Mutations at the interface of a nanobody with Cutibacterium Cas2

Target, the CRISPR-associated endoribonuclease Cas2 from Cutibacterium: MSRQPDEMAYLIAYDIVDDRRRDMVAKVLGGYGNRVQYSVFIVVCTKAALLRLRRKLTGVIDCEEDSILVALLGPDGGADLSVDWIGRSRRVFDDAPVIV

Starting binder, a nanobody (VHH): DVQLVESGGGLVQAGGSLRLSCAASGFTGSFVYYWWGRQAPGKGREWVSGIIEAIGYTAYASSVKGRFTISRDNAKNTLYLQMNNLKPEDTALYYCAKFEILITRPGGIRVYQYWGQGTQVTVSS

A model of the two together, with the target as the first chain:
Amino acid sequence: MSRQPDEMAYLIAYDIVDDRRRDMVAKVLGGYGNRVQYSVFIVVCTKAALLRLRRKLTGVIDCEEDSILVALLGPDGGADLSVDWIGRSRRVFDDAPVIV
Amino acid sequence: DVQLVESGGGLVQAGGSLRLSCAASGFTGSFVYYWWGRQAPGKGREWVSGIIEAIGYTAYASSVKGRFTISRDNAKNTLYLQMNNLKPEDTALYYCAKFEILITRPGGIRVYQYWGQGTQVTVSS
Repeated sequence: MSRQPDEMAYLIAYDIVDDRRRDMVAKVLGGYGNRVQYSVFIVVCTKAALLRLRRKLTGVIDCEEDSILVALLGPDGGADLSVDWIGRSRRVFDDAPVIV
Repeated sequence: DVQLVESGGGLVQAGGSLRLSCAASGFTGSFVYYWWGRQAPGKGREWVSGIIEAIGYTAYASSVKGRFTISRDNAKNTLYLQMNNLKPEDTALYYCAKFEILITRPGGIRVYQYWGQGTQVTVSS
């Protein structure tokens, strides 16, 4: 993949309850990036384009039932990978559970 | 059990090269992103480079682009960072990290982050 100077790489993963909404989310994301696995896309875009994408996705999902993860892959001023949620948020697990 | 163990750090003169290794074991999720970070004395953590091998994606911080190369050897389950033309400002504790997503139904998206302890790189002038 190649990237223009002001573009960032985002990982977008989703868990959409309704089949029709899920197909719509995949279609919207397909216009911005590439599917890498079932329900996972990589989107390389500017911050402004990401904001437009977020608005489109918010308009498609049911915020009470559906979840979309947005993770910035790369530099954005933080020590940790930045993770954000659209719709119902999920827990991020730091350091895998210790098996004793 | 997921474990990330870095090695290959050390003392090197400016202009020199080092190759860092990160032995990664274990868990296979739906999606895996590997990356290197670093932390210089008295400074915050800085993202250096990342890779999603499955799709050939690599990316670099502007401060290291052209000098550092990230790679992964699937057979050895090892992540590498080749560092060339090292500068004193590259002095830092270098750590590898792993970001995994597991998508299940029901239950949705589970996100896991893993960090190594780091290996020290010191670049003298």

The site includes strand residues L11, V36 and L69 of the target and its loops around L73, L81 and F93. The binder meets it with all three complementarity-determining regions (CDRs) and framework residues R45 and W47. All structures and outcomes here are computed, not measured. Mutations are always in the binder, and numbering is sequential along each chain, with no antibody scheme.

(1) For the mutant with F to M at position 31, Y to I at 33, Y to W at 112 and Q to A at 113, predicted binding strength is far lower than for the start. Originally, binder F31 rests on target L11, V36, V40 and I42, and binder Y33 on target L73 and L81. In CDR3, Y112 lies against target F93 and Q113 pairs with its backbone. The mutant cannot be placed reliably, and no single mutation can be blamed.

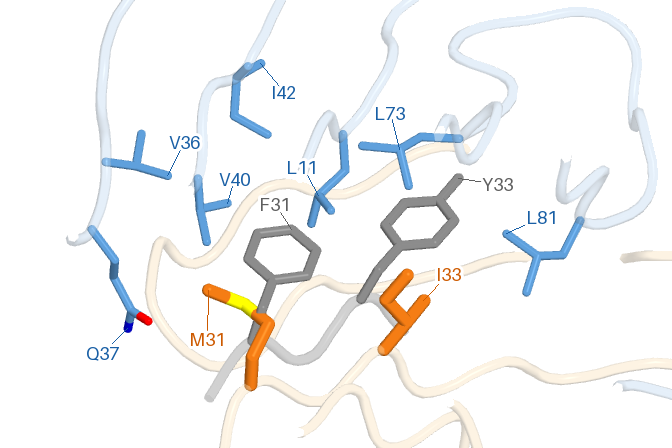
F to M at position 31 and Y to I at 33, with old side chains gray, new ones orange and target residues, including L11, V36, L73 and L81, blue. In every panel, a dashed line is a polar contact in that particular model; the discussion ignores those that don't recur across predictions.

(2) Introduced into the starting design, Y to L at position 57 is predicted to tighten binding. This CDR2 residue keeps its contact with target M1 and gives up target A9, while binder I109 gains one with target R90. The aromatic ring appears dispensable, though the local contacts do not explain the gain. The mutation is carried forward.

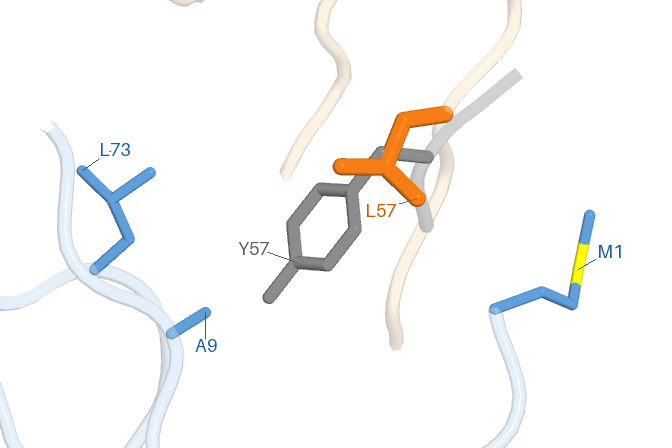
Y to L at position 57, with target M1, A9 and L73.

(3) With Y to L at position 114, binding is expected to be enhanced. The tyrosine, at the end of CDR3, touches target D95, whereas leucine lies against both D94 and D95. The smaller side chain may fit this loop more closely. It joins L57 in the best design so far.

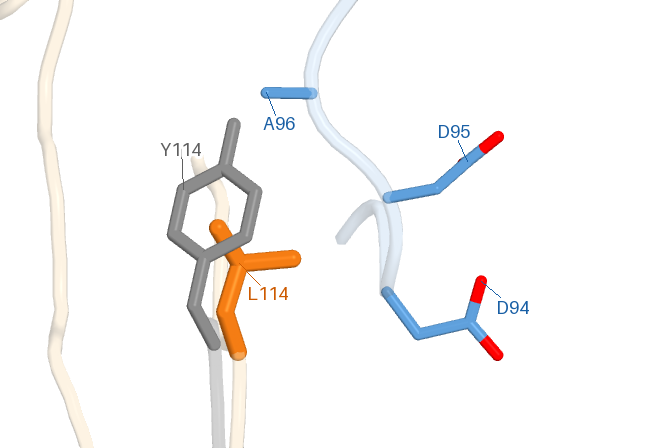
Y to L at position 114, with target D94, D95 and A96.

(4) The complex bearing F to L at position 27, G to Q at 107, I to L at 109 and V to K at 111 is modelled as far looser than that of the best design so far. Position 27 leaves target I99, the binder shifts, and both K111 and Q113 lack the former backbone hydrogen bonds to target F93. A charged lysine among target L69, V83 and V92 is a plausible cause, but it is not tested alone.

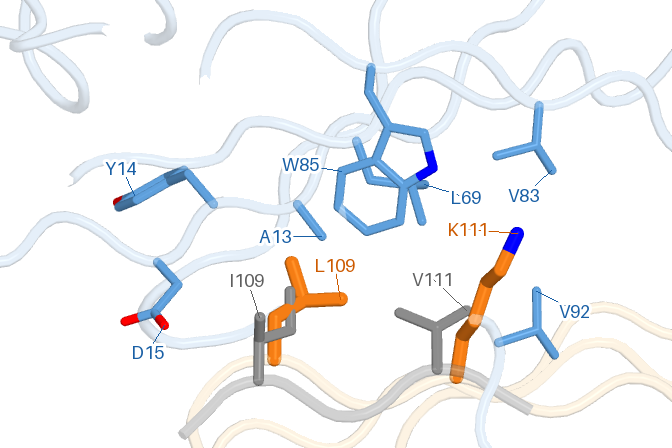
I to L at position 109 and V to K at 111, with target D15, L69, W85 and V92.

(5) G to E at position 107 gives a worse predicted binder. The CDR3 glycine grazes target D15, while glutamate only brushes target R90, and binder I109 loses its backbone hydrogen bond to target D15. The loop may need glycine's flexibility, or may fare poorly with an acid near that aspartate.

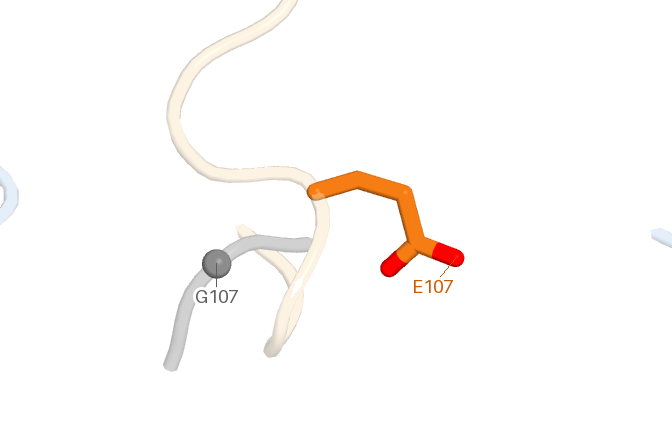
G to E at position 107, with the old binder superimposed on the new pose.

(6) The net result of L to W at position 57 is about the same predicted binding. In the best design so far, L57 has no lasting target contact. Tryptophan reaches target L73, but binder S30 loses its hydrogen bond to target Q37 and binder Y112 leaves target A96. These changes may cancel, and leucine stays.

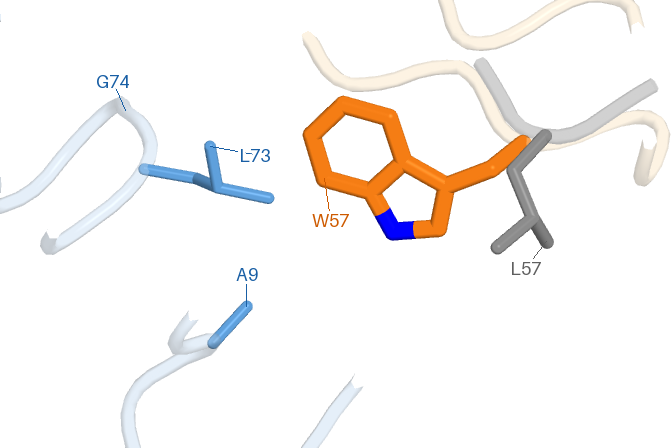
L to W at position 57, with target A9, L73 and G74.

(7) For V to P at position 111, computed binding strength is far lower. Valine sits among target L69, W85 and V92 and pairs with the backbone of target F93, while proline keeps only L69. Binder Y33 and W35 also leave target L81. Proline has no amide hydrogen and restricts the backbone, which probably prevents this stretch of CDR3 from pairing like a strand.

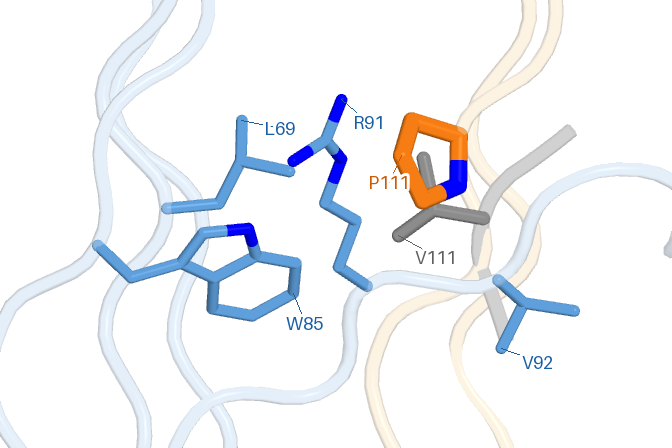
V to P at position 111, with target L69, W85, R91 and V92.

(8) Built into the best design so far, A to G at position 59 is predicted to preserve binding. Removing this CDR2 methyl group ends a contact with target M1, and binder Y33 leaves target L81. Neither contact seems essential, and alanine is retained.

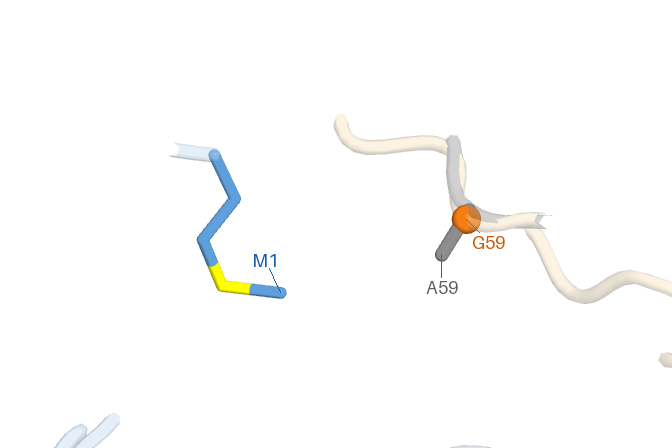
A to G at position 59, with target M1.

(9) With I to V at position 55, R to G at 105, I to L at 109 and Q to N at 113, binding is expected to be maintained. Binder V55 still meets target V36, and R105 has little contact to lose. Binder L109 and N113 keep the backbone hydrogen bonds to target D15 and F93, respectively, which may explain the tolerance. This mutant is not carried forward.

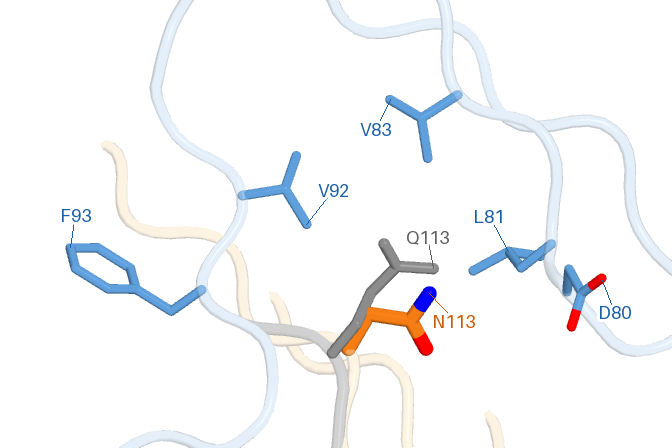
Q to N at position 113, with target L81, V92 and F93.

(10) The complex bearing G to S at position 108 is predicted to be about as tight as that of the best design so far. Glycine only skims target D15, whereas serine hydrogen-bonds to it through the backbone. An exposed hydrogen bond competes with water and may add little. The mutant is set aside.

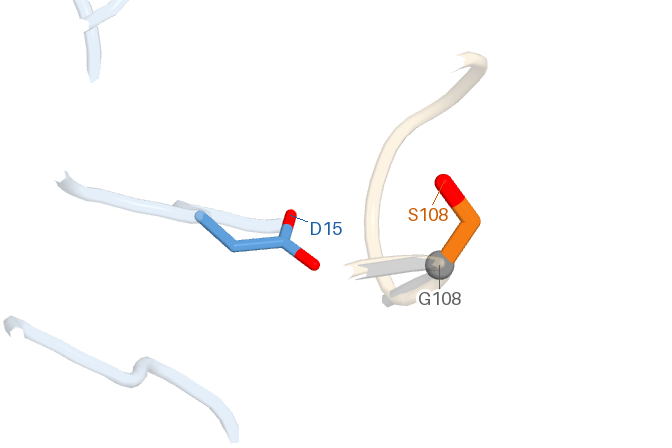
G to S at position 108, with target D15.

(11) Y to W at position 33 gives a far worse predicted binder. Both rings lie on target L73 and L81, so the contacts do not explain the drop. The bulkier indole may fit poorly, or the tyrosine hydroxyl may matter.

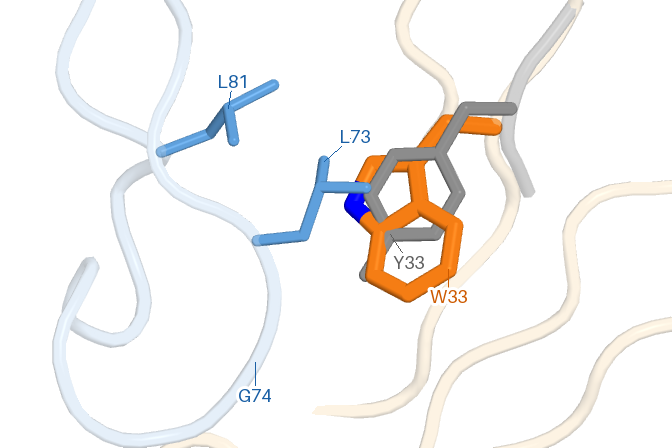
Y to W at position 33, with target L73, G74 and L81.

(12) The result of A to K at position 59 is poorer predicted binding. The contact with target M1 disappears, although other binder residues gain packing on target I42 and L73. Glycine loses the same contact without penalty, so lysine's length or charge is the likelier cause.

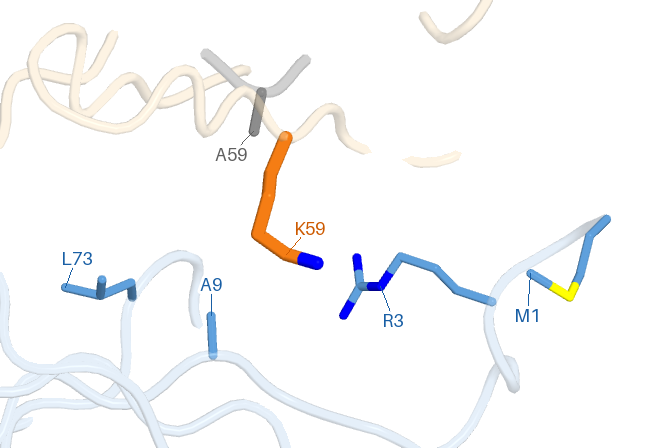
A to K at position 59, with target M1, R3, A9 and L73.

(13) For Y to D at position 112, modelled binding strength is far lower. The tyrosine covers target F93, A96 and P97, while aspartate holds none of them, and binder L114 leaves target D94. A short, charged side chain presumably cannot replace a ring on this nonpolar patch, and target D94 and D95 may repel it.

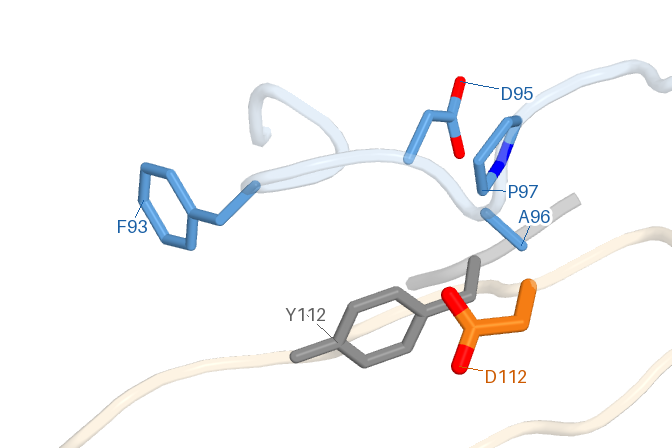
Y to D at position 112, with target F93, D95, A96 and P97.

(14) Placed in the best design so far, I to V at position 101 is predicted to loosen binding. This CDR3 isoleucine presses on target L11, whereas valine scarcely reaches target L11, A13 and L69. Being one carbon shorter, it probably leaves the hydrophobic strand surface underfilled.

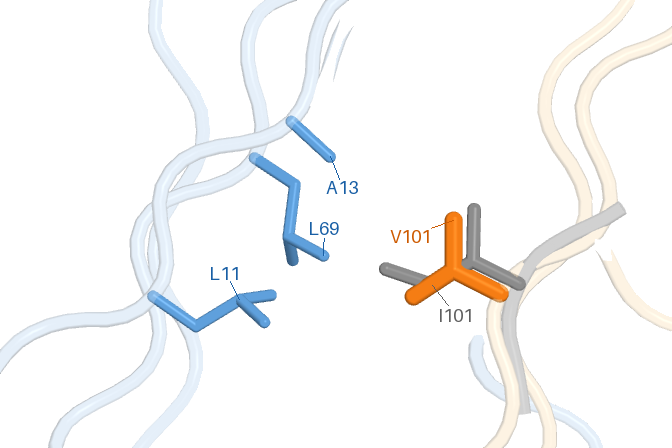
I to V at position 101, with target L11, A13 and L69.

(15) With F to H at position 27, Y to I at 33, F to M at 99 and I to R at 109, binding is expected to be greatly reduced. Beforehand, binder F99 nestles among target L11, L69, L81 and V83, and binder F27, Y33 and I109 touch target I99, L73 and W85, respectively. No dependable arrangement emerges for the mutant. Lost hydrophobic packing is plausible, but the individual effects cannot be separated.

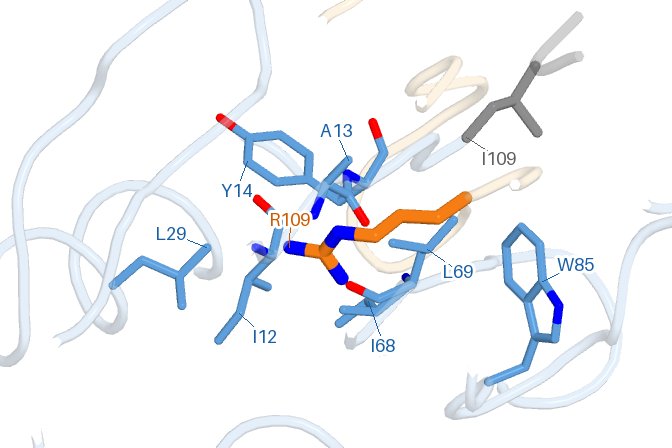
I to R at position 109, with the mutant superimposed on the earlier design's pose, near target A13, Y14, L69 and W85.

(16) The complex bearing F to I at position 31, Y to T at 33, G to R at 108 and L to I at 114 is computed to be far looser. Binder I31 keeps the phenylalanine's partners, but T33 loses target L81 and I114 no longer packs against target D94 and D95. Binder R108 forms a salt bridge with target D15 while approaching the like-charged target R90. Any of these mutations may contribute.

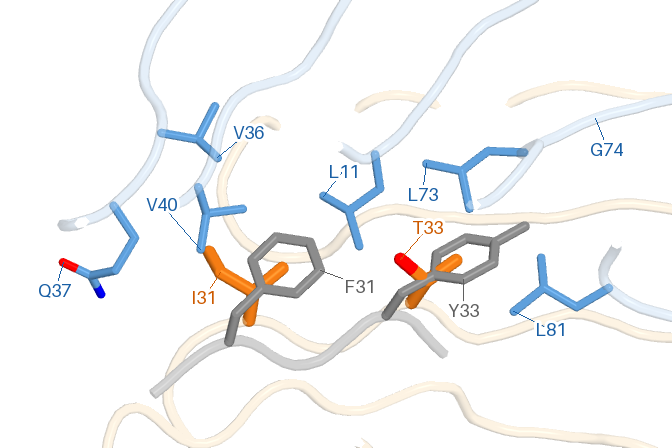
F to I at position 31 and Y to T at 33, with target L11, V36, L73 and L81.

(17) G to E at position 26, L to W at 57, G to S at 108 and I to L at 109 together give a better predicted binder. Position 26 has no persistent target contact before or after. Binder W57 reaches target M1, S108 adds a backbone hydrogen bond to target D15, and L109 keeps target D15 and W85 but leaves R90. Binder I103 also gains target D15 and S39. W57 and S108 are each neutral alone, and E26 and L109 are never isolated, so the credit belongs to the combination, which is kept.

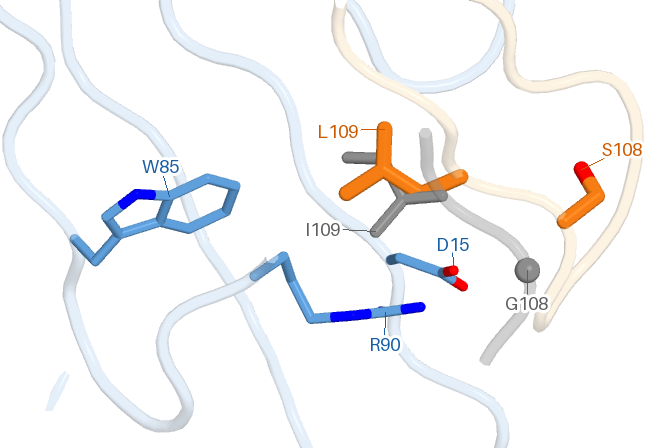
I to L at position 109 and G to S at 108, with target D15, W85 and R90.

Mutant 17 is the best design overall and is predicted to bind far better than the start, with a confidently modelled interface. It differs from the start by E26, W57, S108, L109 and L114.

Final sequence: DVQLVESGGGLVQAGGSLRLSCAASEFTGSFVYYWWGRQAPGKGREWVSGIIEAIGWTAYASSVKGRFTISRDNAKNTLYLQMNNLKPEDTALYYCAKFEILITRPGSLRVYQLWGQGTQVTVSS

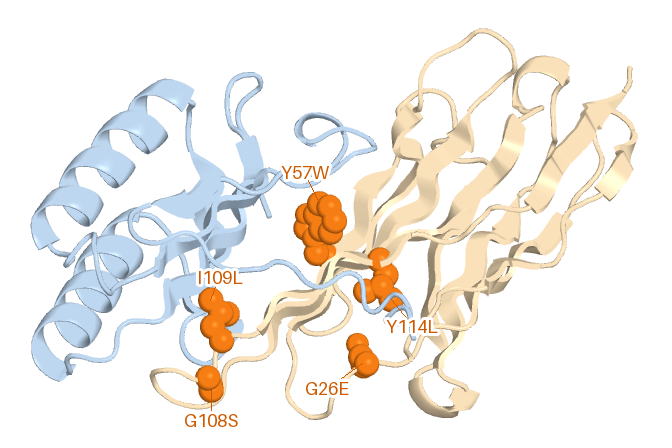
The final complex, with the target pale blue, the binder pale orange and the side chains that differ from the start as orange spheres.

The predictions favor a binder that covers the hydrophobic strands of Cas2 with F31, F99 and I101, where isoleucine does better than valine, and that sets Y33 against target L73 and L81. They also favor a CDR3 whose backbone pairs with target F93 at positions 111 and 113, with nonpolar V111, aromatic Y112 and leucine in preference to tyrosine at 114. Near target D15, the preferred loop offers backbone hydrogen bonds from G107, a small residue at 108 and an aliphatic one at 109. Binder position 57 accepts leucine or tryptophan, and 59 accepts alanine or glycine. The predictions weigh most heavily against tryptophan at 33, proline at 111 and aspartate at 112, and also against lysine at 59 and glutamate at 107.